Designing an antibody Fv against a bacterial MmcQ/YjbR family protein

The target is a bacterial MmcQ/YjbR family DNA-binding protein: MATRKLSLATIRRTVSALPGVEEGTSYGTPAWRYKGKLLARLHQDGRSVVLKVGNETRDHLLQAGSDTFFITDHYVSYPMVLARVDRLSAVDLKKLLLRAIETTQR

The starting antibody Fv is: VH: QVQLVQSGAEVKKPGSSVKVSCKASGGSLREFPVSWVRQAPGQGLEWMGWIDPDAEVTNYAQKFQGRVIITADESSNTAYMELNSLKSEDTAVYYCAKMNFSLFSRRGGGLAFAFDIWGQGTMVTVSS VL: DIVLTQTPLSLPVSLGDQASISCRSSQSVLNREGDNLLHWYLQKPGQSPKLLIYKASNRASGVPDRFSGSGSGTDFTLKISRVEAEDLGVYFCSQTLHMSSITFGAGTKLELK

Predicted structure:
């Protein structure tokens, strides 16, 4: 079974199913905003997506023991987690984006 | 080209507060985080904190935690730094500075920034 | 916090001289991706700092190629191949390895003999 990176087209298709989400850029890479605030972005490493899931969800995802989720120093103070696109399905991405939207609405 | 223009010099008494403004032109504060950095007379530079309005995050240097409040007003395209409980050692020039994360060619790199645009500085003098 | 130690603190030169300024960090400023998060600024008299070099060796836009940066990890050098009058001022190194703890060197004053 080959691991492969989510394509930009697949990410866009996944995001377009979510009402109220608009595509733009952040730090020079594609990004998505909900109600004008950052929800998600592609990381400069070319292999990760950054997701605004909130601190509680981030802590749970990091503790799950999977190599899918991580943080870098830049994001220590952000309510965001990074996910490796080669370990993430489109279904999982949609689930995480729905959770990120729920966190933004709190 | 982005420019950052700061409010004018202030003279303050110990125990009071100061709020310095930093208005951006040629670009939106939504597009880049802003740091505040100060320089006491004849001294080096000291980072105070930053604000990322897009992600709705602030971060303060530990030394200033509890005394500094950094905010941004997107409608006026202006960032603010408020420093409370002023002491004579807070006498300094206060700068706002743009954090540019787009300076680099990327081939799978991480996030990095440098301060590419600085405001002209605001002198704050604290004396009794 | 990462301490940056600049040497010398004062560097008297004649116009046309080569100048060399050192910045030593108390910890490596190399990030996971292999980038040295060490930058150089020039503050001319009466002005705010201006970016010269980012990520140890990359010149900022508009910076003449007589400026070059080198080094890795903890030891960094800024060189000016031929000093011109417009180069006089105070040079600061800065590190941005941790978003919560950005620091600067004390500065090196480049001045005429």
């Amino acid at each position: 079974m080959a691991t492969r990176k989510l394509s930009l087209a697949t990410i866009r298709r996944t995001v377009s199913a979510l009402p109220g989400v608009e595509e733009g850029t952040s730090y020079g890479t594609p990004a998505w905003r909900y109600k004008g605030k950052l929800l998600a972005r592609l990381h400069q490493d070319g292999r990760s997506v950054v997701l605004k899931v909130g601190n509680e969800t981030r802590d749970h995802l990091l503790q799950a023991g999977s190599d899918t989720f991580f943080i870098t120093d830049h994001y220590v103070s952000y309510p965001m987690v990074l996910a490796r696109v080669d370990r993430l399905s489109a279904v999982d991405l949609k689930k995480l984006l729905l959770r990120a939207i729920e966190t933004t609405q709190r | 080209q982005v420019q950052l223009v700061q409010s004018g010099a202030e003279v303050k008494k110990p125990g009071s507060s100061v709020k310095v403004s930093c208005k951006a032109s040629g670009g939106s504060l939504r597009e880049f985080p802003v740091s505040w950095v100060r320089q006491a007379p004849g001294q080096g530079l000291e980072w105070m904190g930053w604000i990322d309005p897009d992600a709705e995050v602030t971060n303060y240097a530990q030394k200033f935690q509890g005394r500094v409040i950094i905010t941004a007003d997107e409608s006026s395209n202006t960032a603010y730094m408020e420093l409370n409980s002023l002491k004579s050692e807070d006498t300094a020039v206060y700068y706002c500075a743009k954090m540019n994360f787009s300076l680099f060619s990327r081939r799978g790199g991480g996030l990095a920034f440098a301060f590419d645009i600085w405001g002209q500085g605001t002198m704050v003098t604290v004396s009794s | 916090d990462i301490v940056l130690t600049q040497t010398p603190l004062s560097l008297p030169v004649s116009l046309g001289d080569q100048a060399s300024i050192s910045c030593r960090s108390s910890q490596s400023v190399l990030n996971r991706e292999g980038d040295n998060l060490l930058h150089w600024y020039l503050q001319k008299p009466g002005q705010s700092p201006k970016l010269l070099i980012y990520k140890a060796s990359n010149r900022a836009s508009g910076v003449p190629d007589r400026f070059s940066g080198s080094g890795s990890g903890t030891d960094f050098t800024l060189k000016i191949s031929r000093v011109e009058a417009e180069d006089l001022g105070v040079y600061f190194c800065s590190q941005t390895l941790h978003m919560s703890s950005i620091t600067f060197g004390a500065g090196t004053k480049l001045e005429l003999k």

At the site, the heavy-chain CDR-H2 loop lies against target Tyr78 and the basic residues Arg33, Lys37 and Lys52. CDR-H3 covers target Tyr27, His74 and Tyr75, while the light-chain CDR-L3 loop meets target Asp73 and His74. Residues are numbered sequentially along each chain, not by an antibody scheme.

Every structure here is predicted, and every effect comes from comparing computed interfaces rather than from measurement. Each design is built on the best one so far, called the parent.

1. Do heavy-chain Arg106Tyr, Gly108Val, Gly109Asp and Leu111Thr weaken or strengthen predicted binding? They weaken it greatly. In the parent, heavy-chain Leu111 rests against target Tyr27, His74 and Tyr75, while the other changed residues contribute little contact. Small, polar threonine may cover these rings poorly, but the variant cannot be placed reliably, so the cause is uncertain.

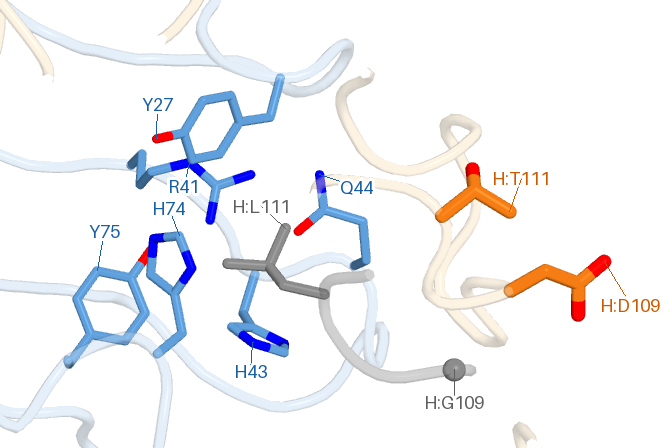
Heavy-chain Leu111Thr and Gly109Asp are overlaid on the parent's pose near target Tyr27, Gln44 and His74, with old side chains gray, new ones orange and target residues blue. Here and below, any dashes link polar atoms that lie close in one sampled model; the text follows the consensus of the predictions, so the two can differ.

2. Compare the parent with a design carrying heavy-chain Leu111Met and light-chain Leu97Gln and Met99Asn: which is predicted to bind more tightly? The parent is. The new methionine reaches target His43 and Gln44 but leaves Tyr75. The asparagine hydrogen-bonds to target His74 instead of packing against it, and the backbone bond to Asp73 goes. CDR-H2 also loses hydrogen bonds, so the cost may be spread widely.

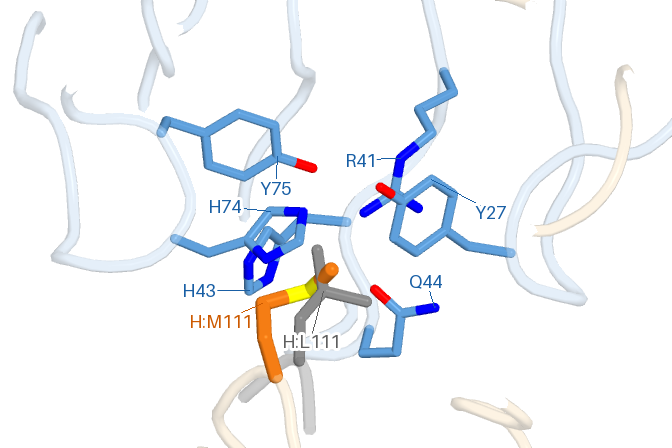
Heavy-chain Leu111Met is shown with target Tyr27, His43, Gln44, His74 and Tyr75.

3. With heavy-chain Pro33Asp, Phe101Leu and Gly109Pro and light-chain Leu97Ala, is the antibody expected to hold on as well as before? No, far less well, and no dependable binding mode emerges. The parent's heavy-chain Pro33 and Phe101 lie against target Tyr27, with the phenylalanine also meeting His74. Adding charge and removing a ring may spoil that fit.

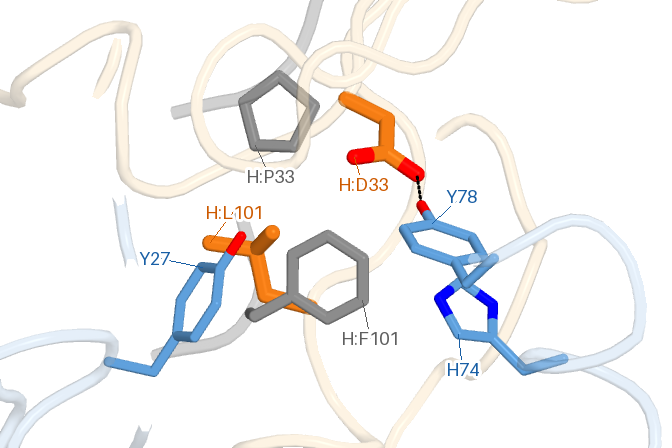
Heavy-chain Pro33Asp and Phe101Leu appear with target Tyr27, His74 and Tyr78.

4. Do heavy-chain Pro33Asp, Gly108Ser and Gly110Lys lower or raise computed affinity? They lower it sharply, leaving the antibody's placement unclear. Aspartate again replaces the proline beside target Tyr27. The glycines only graze the target around Gln44, but may permit a loop shape that other residues resist.

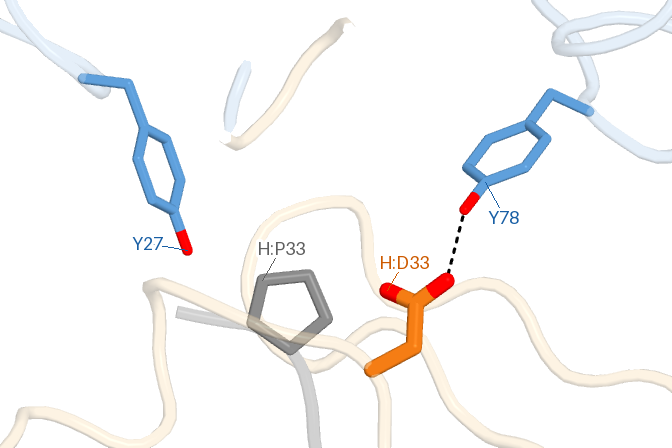
Heavy-chain Pro33Asp is drawn with target Tyr27 and Tyr78.

5. Which should bind more tightly, the parent or a design with light-chain Val29Leu, Asn31Ser, Glu33Asp and Met99Tyr? The prediction favors the parent. The changed CDR-L1 positions make no lasting contact before or after. The tyrosine lies against target Asp73 and His74, exchanging methionine's backbone bond to Asp73 for a bond to the His74 backbone. CDR-H1 gains contacts, but CDR-H2 loses backbone bonds to target Lys37 and Leu38, which may matter more.

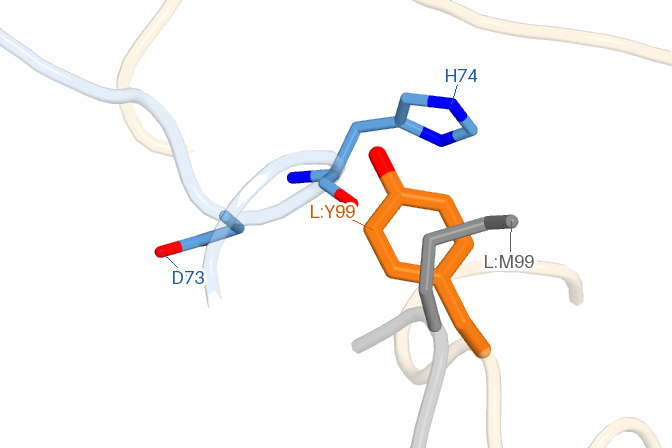
Light-chain Met99Tyr is shown with target Asp73 and His74.

6. Does the heavy-chain Gly108Trp design keep the parent's predicted grip? No, it holds on less well. Where glycine brushes target Gln44 and Asp45, tryptophan leans on Arg47. Contacts with target Thr25 and Tyr27 appear elsewhere, but CDR-H2 loses hydrogen bonds to Lys37, Leu38 and Ser77. The bulky ring seems to shift the wider interface.

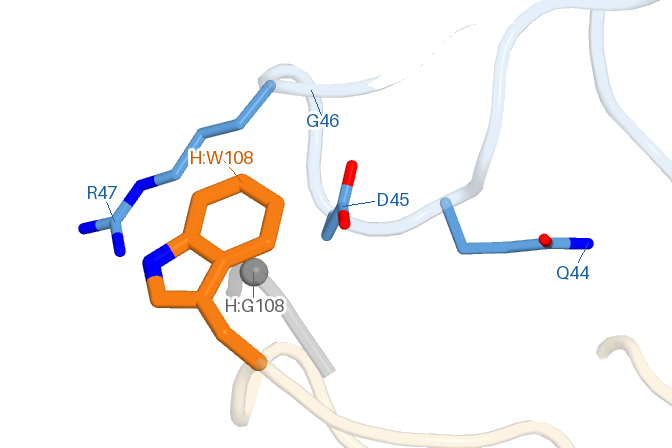
Heavy-chain Gly108Trp appears with target Gln44, Asp45, Gly46 and Arg47.

7. Do heavy-chain Arg30Ile and Phe104Tyr with light-chain His98Gln weaken or strengthen modelled binding? They weaken it. Isoleucine replaces a positive charge near target Arg33 with packing, which looks helpful, and heavy-chain position 104 stays disengaged. However, glutamine gives up histidine's hydrogen bond and packing with target Asp73, plausibly the larger effect.

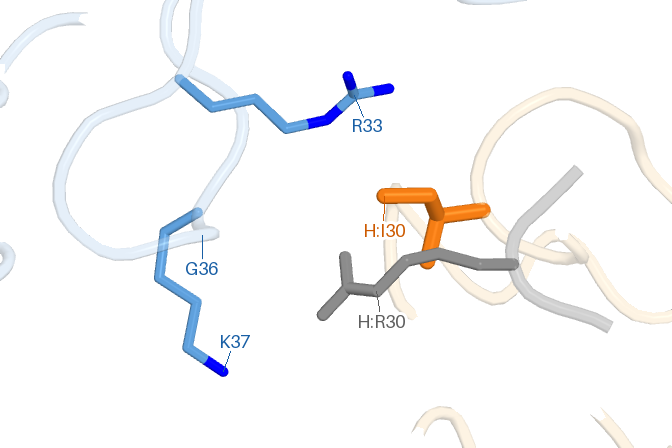
Heavy-chain Arg30Ile is drawn with target Arg33, Gly36 and Lys37.

8. Compare the heavy-chain Ser102Tyr design with the parent: which is predicted to bind more tightly? The Ser102Tyr design is, and it becomes the parent. Serine scarcely reaches target Tyr27 and Gly28, whereas tyrosine hydrogen-bonds to their backbone and packs against Tyr27. Its longer reach and aromatic surface probably explain the gain.

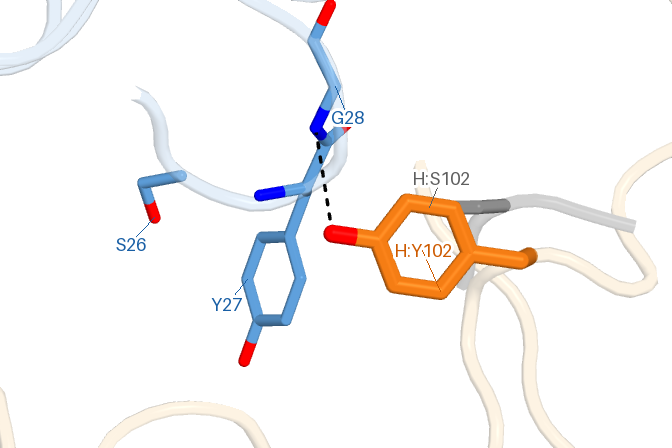
Heavy-chain Ser102Tyr is shown with target Ser26, Tyr27 and Gly28.

9. With heavy-chain Ala55Leu and Phe101Ile and light-chain Leu97Arg, is the expected hold as good as before? No, it is much poorer, with no trustworthy structure to inspect. The parent's heavy-chain Ala55 sits against target Tyr78 and bonds to Lys52 through its backbone, so leucine may crowd this spot. Isoleucine could also disturb the packing at target Tyr27 and His74.

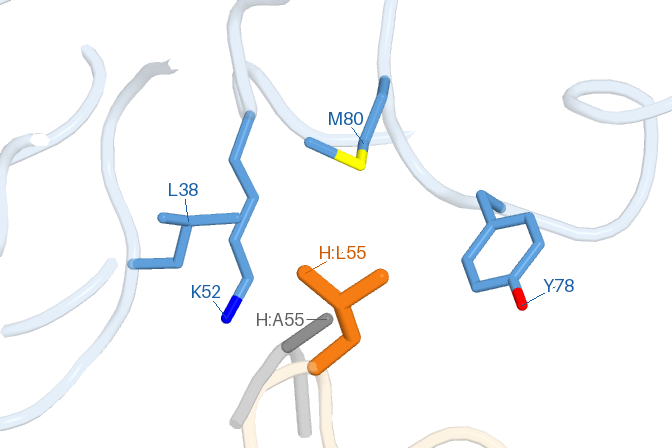
Heavy-chain Ala55Leu appears with target Leu38, Lys52, Tyr78 and Met80.

10. Does heavy-chain Gly108Tyr weaken or strengthen predicted binding? It weakens it. In this parent, the glycine forms a backbone-to-backbone hydrogen bond with target Gln44. Tyrosine loses that bond and only skims target Thr72, while heavy-chain Pro53 loses its bond to target Lys37. Despite new polar contacts elsewhere, a large ring again appears to suit this position poorly.

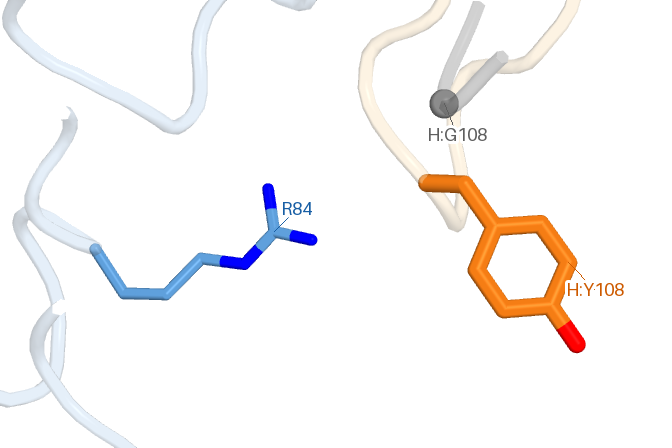
Heavy-chain Gly108Tyr is drawn with target Arg84, the parent being overlaid on the variant's pose.

11. Which has the tighter computed binding, the parent or a design with heavy-chain Pro33Ala, Asp52Arg and Gly109Leu? The parent, by a wide margin. Its heavy-chain Asp52 hydrogen-bonds to and packs against target Tyr78, while the other changed positions touch only lightly. A long, positive arginine probably fits badly near this basic surface, though the variant's own contacts remain unresolved.

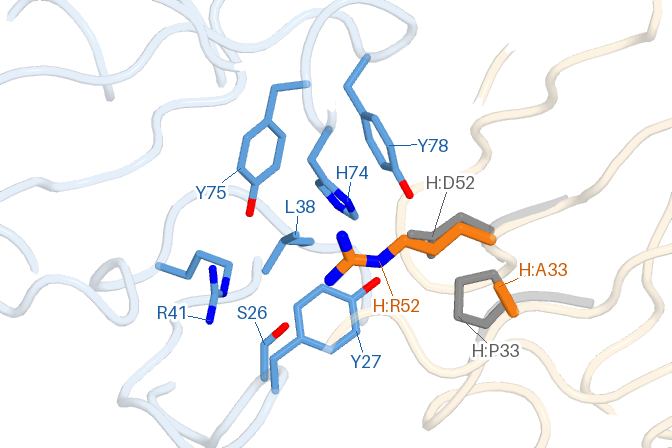
Heavy-chain Asp52Arg and Pro33Ala are overlaid on the parent's pose near target Tyr27, Arg41 and Tyr78.

12. With heavy-chain Asp52Ile alone, is the antibody predicted to hold on as well as before? No, far less well, and it finds no convincing position on the target. Isoleucine is branched and nonpolar, and cannot reproduce aspartate's hydrogen bond to target Tyr78. This design isolates the position, suggesting that it needs a short polar or acidic side chain.

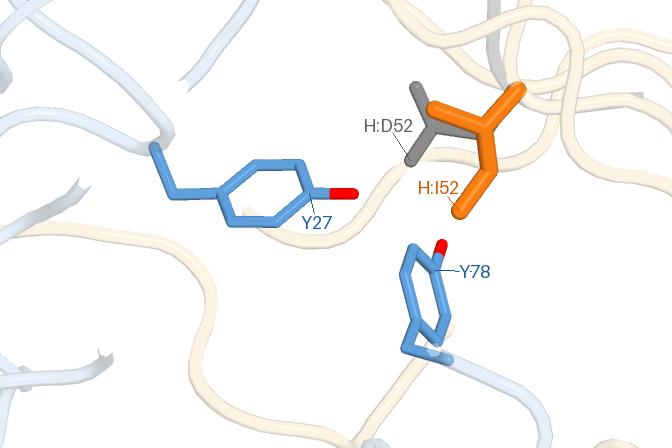
Heavy-chain Asp52Ile is overlaid on the parent's pose beside target Tyr27 and Tyr78.

13. Do heavy-chain Pro53Lys and Val57Ile with light-chain Arg32Asn and Ser100Gln lower or raise expected affinity? They lower it greatly, and the arrangement of the complex becomes uncertain. In the parent, the proline's backbone bonds to target Lys37, the valine rests on target Tyr78 and Pro79, and the light-chain pair contributes little contact. Lysine could loosen CDR-H2 and repel target Lys37, though its share cannot be separated.

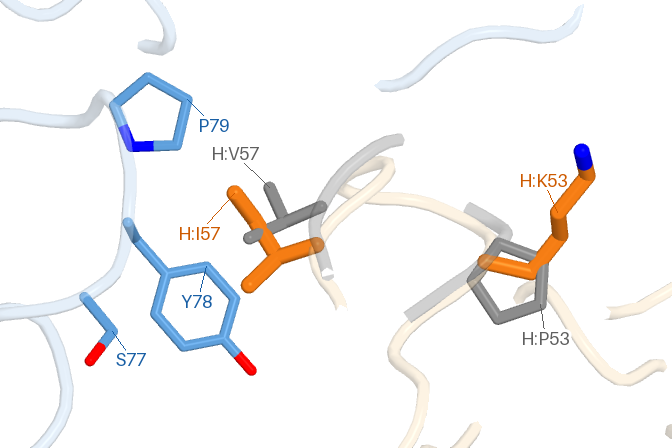
Heavy-chain Val57Ile and Pro53Lys appear with target Ser77, Tyr78 and Pro79.

14. Set heavy-chain Phe101Pro and Phe113Val plus light-chain Met99Leu and Ser100Gly against the parent: which design is predicted to bind more tightly? The new one, and all four substitutions carry forward. Proline keeps phenylalanine's contact with target Tyr27 but not His74, which valine grazes. Leucine retains packing on target His74 without the bond to Asp73, and glycine's backbone bonds to target Ser77. Light-chain Asn31 and Arg32 now engage target Asp73 and Ile71, respectively. This broader light-chain contact may outweigh what heavy-chain Asn59 and Tyr102 lose at target Ser77 and Tyr27.

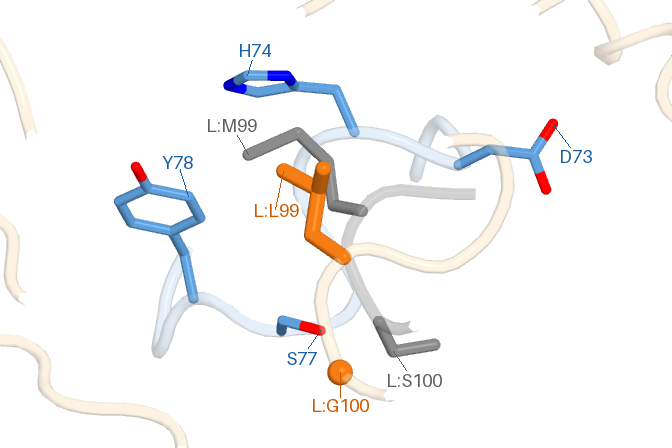
Light-chain Met99Leu and Ser100Gly are shown with target Asp73, His74, Ser77 and Tyr78.

15. With heavy-chain Tyr102Ala and light-chain Asn31Ser and Gly100Ser, is the modelled hold as good as before? Yes, even better, and this design becomes the parent. The tyrosine has no persistent contact by now, and neither does alanine. Light-chain Ser31 preserves the packing on target Asp73, and the restored light-chain Ser100 keeps the backbone bond to target Ser77. The contacts do not explain the gain.

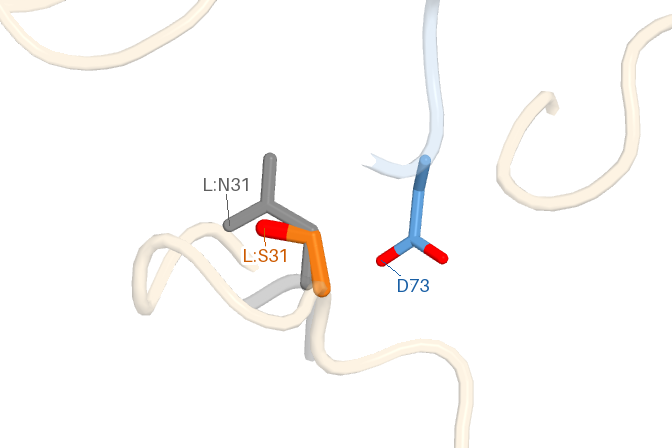
Light-chain Asn31Ser is drawn with target Asp73.

16. Do heavy-chain Arg30Gln, Pro33Ala and Phe104Met with light-chain Glu33Asp weaken or strengthen predicted binding? They weaken it greatly. Glutamine removes a like charge near target Arg33, and the other changed heavy-chain positions have little contact to lose. The shorter aspartate slips away from target Thr72, and light-chain Ser100 loses its bond to target Ser77. These losses may contribute, but hardly account for so large a drop.

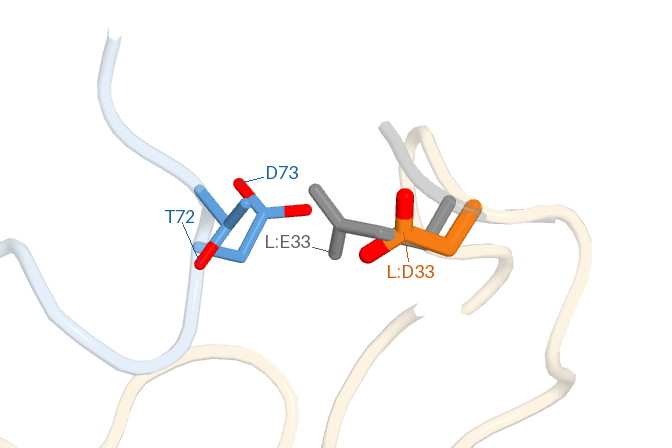
Light-chain Glu33Asp appears with target Thr72 and Asp73.

17. With heavy-chain Glu56Lys, Gly108Asp and Leu111Trp and light-chain Leu97Gly, is the antibody expected to hold on as well as before? No, far less well, and no reliable complex is predicted. Lysine reverses the charge that pairs with target Lys52. Tryptophan may overfill leucine's place against target Gln44, His74 and Tyr75, and glycine removes a side chain resting on target Asp73. Any of the substitutions could contribute.

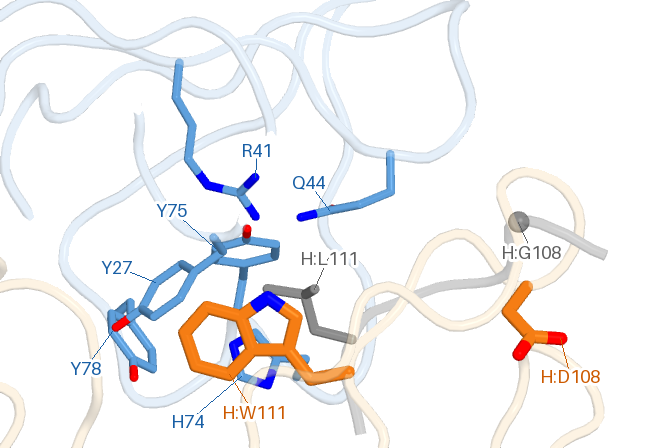
Heavy-chain Leu111Trp and Gly108Asp are shown with target Tyr27, Gln44, His74 and Tyr75.

Design 15 is the best overall, with far better predicted binding than the start. It carries heavy-chain Phe101Pro, Ser102Ala and Phe113Val and light-chain Asn31Ser and Met99Leu.

Its sequence is: VH: QVQLVQSGAEVKKPGSSVKVSCKASGGSLREFPVSWVRQAPGQGLEWMGWIDPDAEVTNYAQKFQGRVIITADESSNTAYMELNSLKSEDTAVYYCAKMNPALFSRRGGGLAVAFDIWGQGTMVTVSS VL: DIVLTQTPLSLPVSLGDQASISCRSSQSVLSREGDNLLHWYLQKPGQSPKLLIYKASNRASGVPDRFSGSGSGTDFTLKISRVEAEDLGVYFCSQTLHLSSITFGAGTKLELK

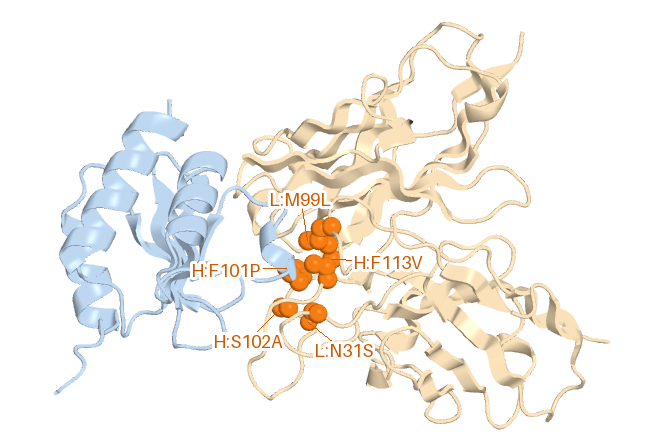
The final complex shows the target in pale blue and the antibody in pale orange, with side chains that differ from the start as orange spheres.

Against this target, the predictions favor a compact, acidic CDR-H2. Heavy-chain Asp52, bonded to target Tyr78, has the most direct support, and heavy-chain Trp50, Ala55 and Val57 supply nonpolar packing around the same ring. Heavy-chain Asp54, Glu56 and framework Glu74 pair with target Arg33, Lys52 and Lys37, respectively, while the loop's backbone bonds to target Lys37 and Leu38.

Around target His74, they favor modest nonpolar side chains: heavy-chain Pro101 and Leu111 and light-chain Leu99. Light-chain Ser31, Leu97 and the salt-bridging Arg32 surround target Asp73, light-chain Glu33 reaches target Thr72, and the backbone of light-chain Ser100 bonds to target Ser77.

The clearest things to avoid are isoleucine at heavy-chain 52 and large rings in place of heavy-chain Gly108. Combined substitutions also argue, less firmly, against adding positive charge to CDR-H2 or replacing heavy-chain Pro33 or Leu111. In these predictions, new contacts tend not to pay when they come at the expense of CDR-H2's backbone bonds.